# Refining a minibinder against a DUF1934 protein

The target was a DUF1934 domain-containing protein from Paenibacillus.

Target sequence: MNDSRKVRMTLESMQDGSSHIHTYEGEWFRKEKSIFIRYSEPAVEGDPKAGEVRTLLKYRQGELSIMRRGAIESEQLFVQGQKRIGRYQSSMTSFVLETETQLLSLQVPSDSGEKAEADLLPAQLPFTLEWEYELHVNDQMSGRFHIRLHIQGELNS

Starting minibinder: MTKEERKELLKKSLKIAKEMKKKGIDPTKAEIVKVSGKNIVTQEIQGYYIVNYYLGNGYFPFAIYTEEEYEKQ

All structures and outcomes here were computed, not measured, with each change judged by its predicted interface.

## 1. I32N

The binder's I32, in its first strand, rested against target N138. Replacing it with asparagine increased predicted affinity, and this variant became the current lead.

N32 had no steady partner, but the backbones of binder V33 and V35 gained hydrogen bonds to target Q140. Removing the branched side chain may have let the strand settle more closely.

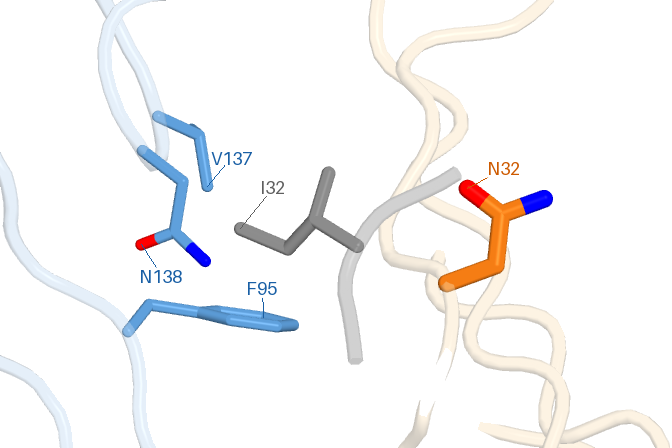
I32N near target F95, V137 and N138, with the old side chain gray, the new one orange and target residues blue. Only one of the repeated predictions is pictured each time, with dashes for its possible hydrogen bonds; the discussion ignores those that don't recur across predictions.

## 2. L55D

Binder loop residue L55 touched target H20 and hydrogen-bonded through its backbone to target S13. The calculation favored aspartate, and the change was kept.

D55 held the S13 bond and left H20, while binder G56 gained a backbone bond to target Y133 and binder N57 reached target L11. The benefit probably came through these neighbors.

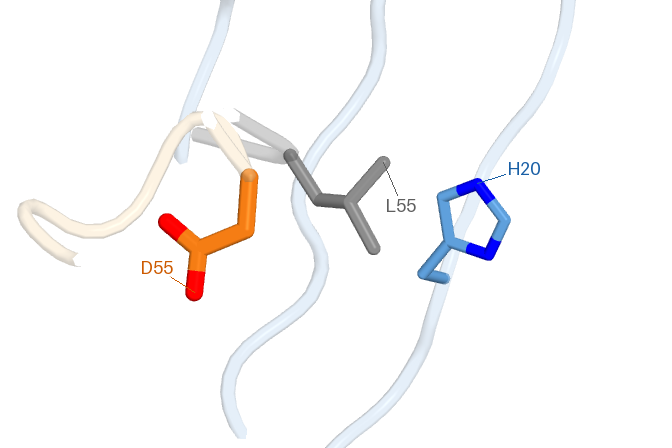
L55D beside target H20.

## 3. K34M/Y59L

Binder K34, in the first strand, grazed target Q140. Binder loop residue Y59 hydrogen-bonded to target E41 and R68 and lay against V53 and I72. With both changed, predicted affinity decreased sharply.

M34 made no steady contact, and L59 touched only target E41 and I72. Losing tyrosine's hydrogen bonds was a plausible cause, though this variant alone could not separate the changes.

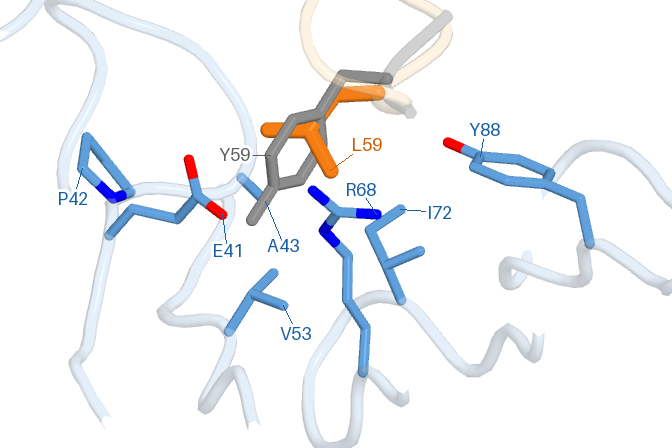
Y59L among target E41, V53, R68 and I72.

## 4. T28Q/Q43T

The binder's loop residue T28 contacted target M92 and T93. Its Q43, in the second strand, bonded to the target's M92 backbone and touched T93 and F95. The variant was predicted to bind far worse.

Q28 hydrogen-bonded to target S90 and S94, and T43 to target T93, but the binder shifted and its V35 lost target Q140. The new bonds apparently could not offset that disruption, which either change might have caused.

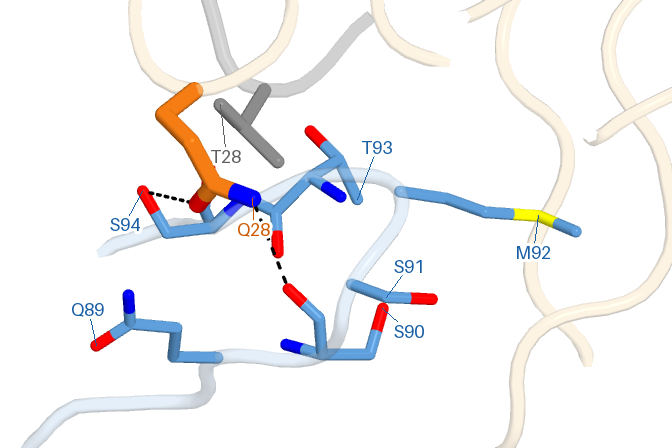
T28Q beside the target stretch from Q89 to S94.

## 5. N57H

Binder loop residue N57 touched target L11, hydrogen-bonded to Y24 and made a backbone bond to R68. Histidine was strongly disfavored by the calculation.

Only the backbone bond survived. The larger ring probably could not place its polar atoms where asparagine's compact amide had been.

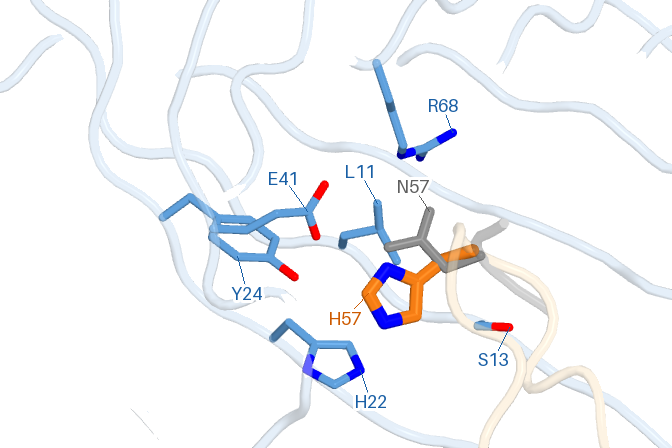
N57H with target L11, Y24 and R68.

## 6. F60V

Binder loop residue F60 sat among target Y88, F95, L97 and V137, its backbone bonded to Y88. Valine brought a large decrease in predicted affinity.

V60 touched only Y88, and neighboring binder Y59 lost target E41 and V53. Valine seemed too short to cover this hydrophobic patch and anchor the loop.

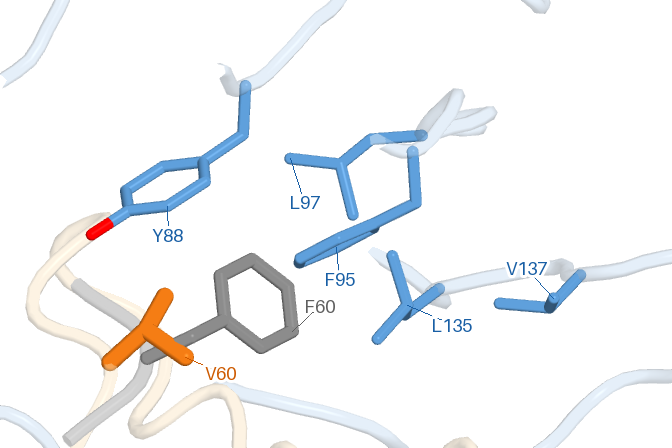
F60V facing target Y88, F95, L97 and V137.

## 7. G58A

In the same binder loop, G58 only brushed target R68, Q76 and Y88. With alanine, the design was predicted to bind much worse.

A58 lightly touched target I72 and Y88, and contacts rearranged elsewhere, with binder Y59 gaining a backbone bond to Y88. Glycine permits backbone angles that strain other residues, so the methyl group may have distorted the loop.

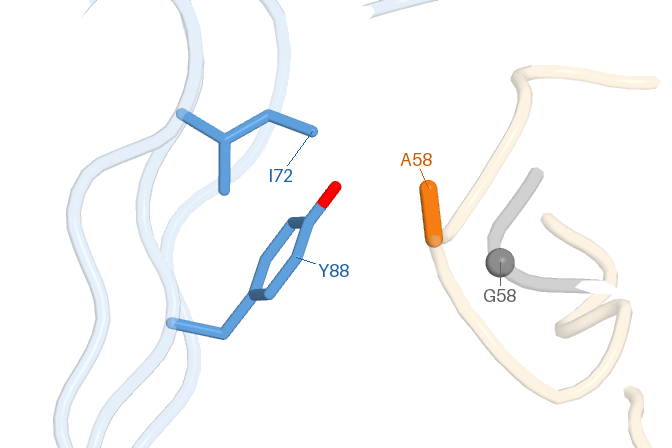
G58A near target I72 and Y88, with the old binder overlaid on the new pose.

## 8. I50M

Binder I50, in the third strand, made glancing contact with target M92. Predicted affinity decreased steeply with methionine.

M50 made similarly faint contact, which did not explain the result. Binder V33 and Q43 lost hydrogen bonds to the target, hinting at an indirect effect through the binder's fold.

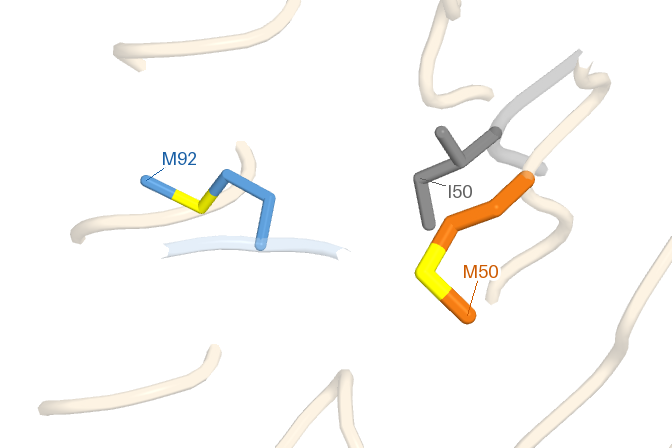
I50M beside target M92.

## 9. Y59L

This variant changed only binder Y59, the partner of target E41, V53, R68 and I72. The calculation strongly disfavored it.

Leucine again kept contact with E41 and I72 but made no hydrogen bonds. It was thus damaging without K34M, probably because it lacked both the ring's reach and a hydroxyl for this partly charged site.

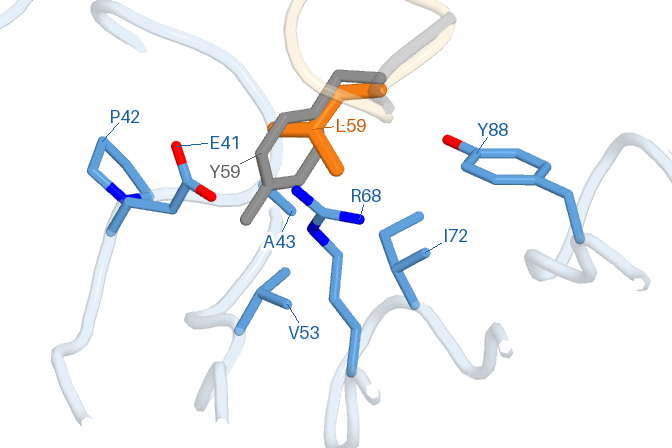
Y59L with target E41, V53, R68 and I72.

## 10. Y54Q

Binder loop residue Y54 hydrogen-bonded to target Y133 and leaned on L135 and F145. The glutamine variant was predicted to bind worse.

Q54 still touched target F145 but bonded to S142, leaving Y133 and L135. That exchange suggested that a hydrogen bond's location mattered, along with the nonpolar surface covered.

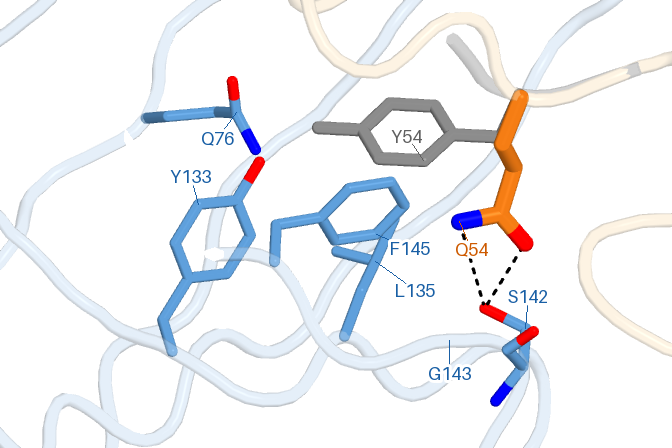
Y54Q among target Y133, L135, S142 and F145.

## 11. F60M

Methionine replaced binder F60 at the patch formed by target Y88, F95, L97 and V137. Predicted affinity decreased greatly.

M60 preserved the backbone bond and contact with Y88 and F95, but missed L97 and V137. A flexible hydrophobic chain was apparently a poor substitute for a broad, flat ring.

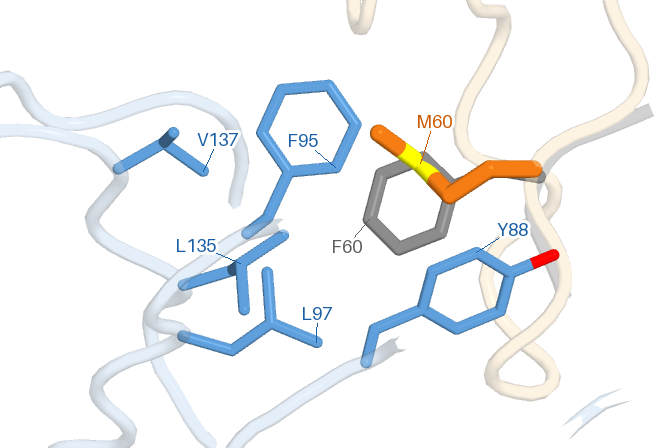
F60M facing target Y88, F95, L97 and V137.

## 12. G58S/Y59F

Serine replaced the binder's lightly contacting G58, and phenylalanine its Y59, which had bonded to target E41 and R68. Predicted affinity was about the same, so the current lead stayed.

The loop rearranged: S58 hydrogen-bonded to target R68, while F59 moved onto target Y88, F95, L97 and V137, the patch binder F60 had held. This alternative fit may have compensated for losing the glycine and the tyrosine hydroxyl.

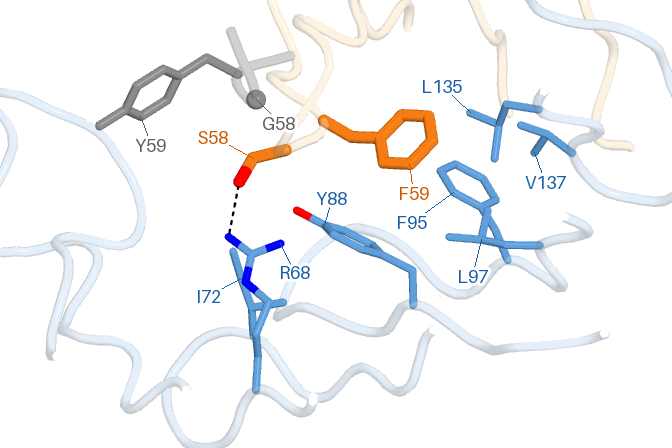
G58S/Y59F near target R68, Y88, F95, L97 and V137, with the old binder overlaid on the new pose.

## 13. L10R/I64G

Binder L10, in the first helix, touched target V44, and binder I64, in the fourth strand, touched target M92. The variant was predicted to bind better and became the current lead.

R10 retained V44 and added a salt bridge to target D47. G64 made no steady contact, but binder I50 now lay against M92. Charge pairing was a plausible contributor, although neither change was tested alone.

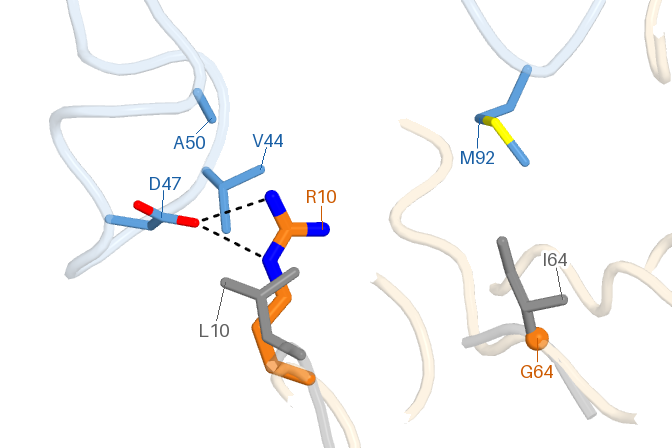
L10R/I64G with target V44, D47 and M92.

## 14. V41I

Binder V41, in the second strand, contacted target F95 and V137. Isoleucine left predicted affinity essentially unchanged and was not kept.

I41 met the same partners, suggesting room for an extra carbon but little reward for it.

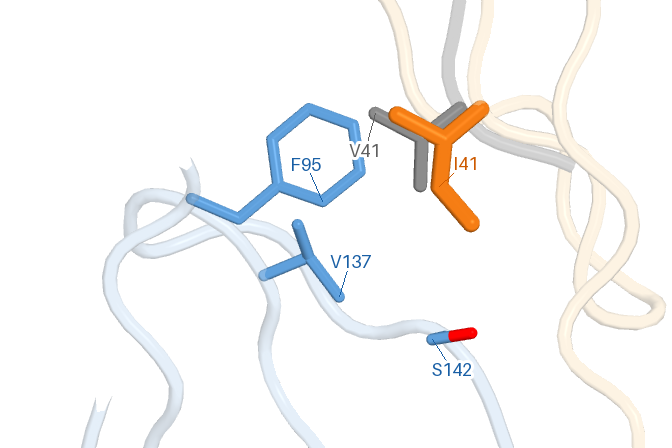
V41I beside target F95, V137 and S142.

## 15. F60V

Valine was tried again, now in the updated lead, where binder F60 still covered target Y88, F95, L97 and V137. It was heavily disfavored by the calculation.

This time V60 left the patch for target V44, and binder N39 lost target S142 and F145. The ring seemed to help position the wider interface.

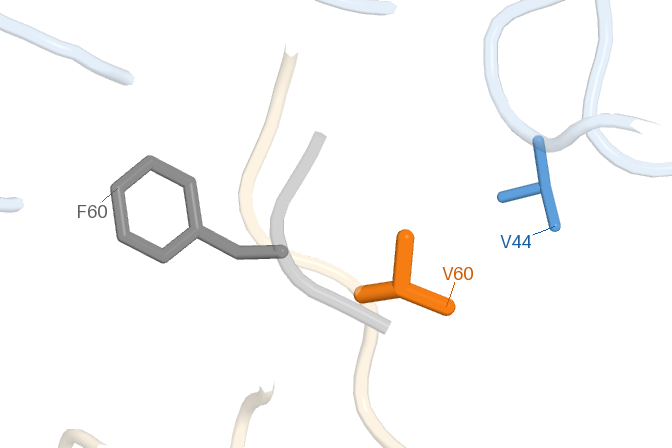
F60V near target V44, with the old binder overlaid on the new pose.

## 16. Y54R

Arginine replaced binder Y54, which bonded to target Y133 and touched L135 and F145. The variant was predicted to bind about equally well, and tyrosine stayed.

R54 kept those interactions, though binder N39 and G56 lost backbone bonds. Unlike glutamine, arginine was probably long enough to span the nonpolar surface and still reach Y133.

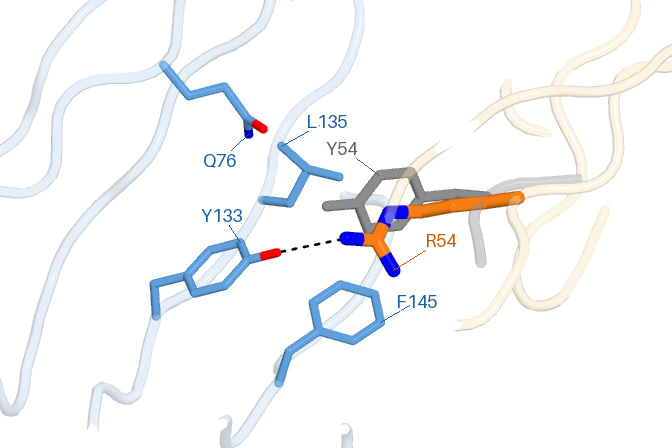
Y54R among target Y133, L135 and F145.

## 17. V41I/N57D

Binder V41 lay against target F95 and V137, while binder N57 engaged target L11, Y24 and R68. Changing both decreased predicted affinity.

I41 kept its partners, but D57 retained only the backbone bond to R68. Since V41I alone had been neutral, aspartate was the likely cause. Its side chain lacks asparagine's hydrogen-bond donor, and its charge would be costly to bury.

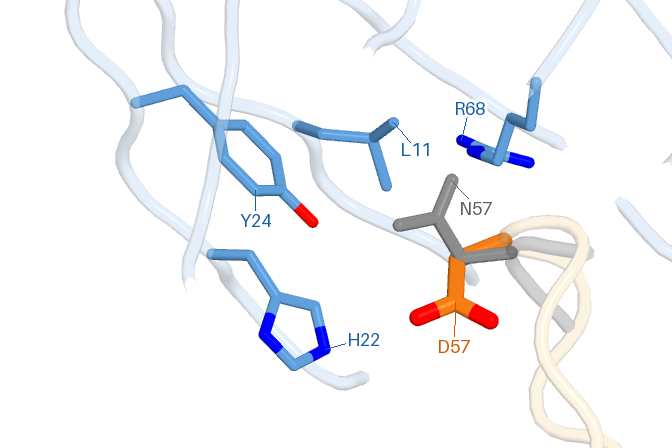
N57D with target L11, H22, Y24 and R68.

## What this target wants from a binder

The best design carried L10R/I32N/L55D/I64G. It was predicted to bind far better than the start, with a confidently modelled interface.

Final sequence: MTKEERKELRKKSLKIAKEMKKKGIDPTKAENVKVSGKNIVTQEIQGYYIVNYYDGNGYFPFAGYTEEEYEKQ

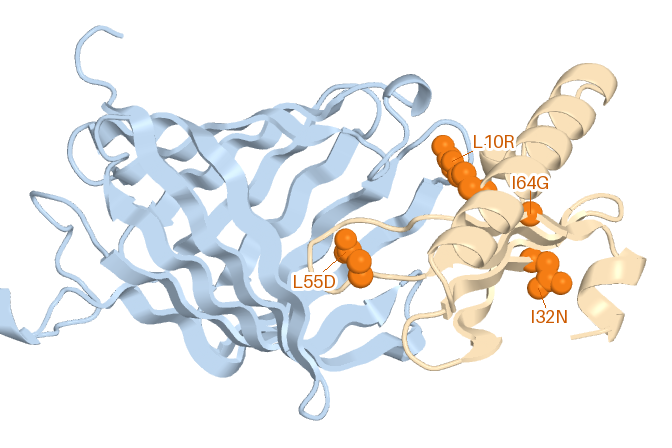
The final complex, with the target pale blue, the binder pale orange and side chains that differ from the start as orange spheres.

The predictions placed much of the interface in the binder loop from 54 to 60. They favored phenylalanine at 60 for the hydrophobic patch of target Y88, F95, L97 and V137, tyrosine at 59 for target E41 and R68, and asparagine at 57 for target L11 and Y24. Binder position 54 accepted tyrosine or arginine, which could bond to target Y133 while covering L135 and F145. Glycine suited 58, although G58S/Y59F offered a comparable alternative.

Outside that loop, the calculation supported keeping binder I50 and the T28/Q43 pair near target M92, with valine or isoleucine at 41. Gains came from replacing hydrophobic binder residues that had limited contacts: asparagine at 32, aspartate at 55, and arginine at 10, facing target D47, together with glycine at 64.

The predictions disfavored aliphatic replacements for the binder's rings at 59 and 60, histidine or aspartate at 57, alanine at 58, glutamine at 54 and methionine at 50.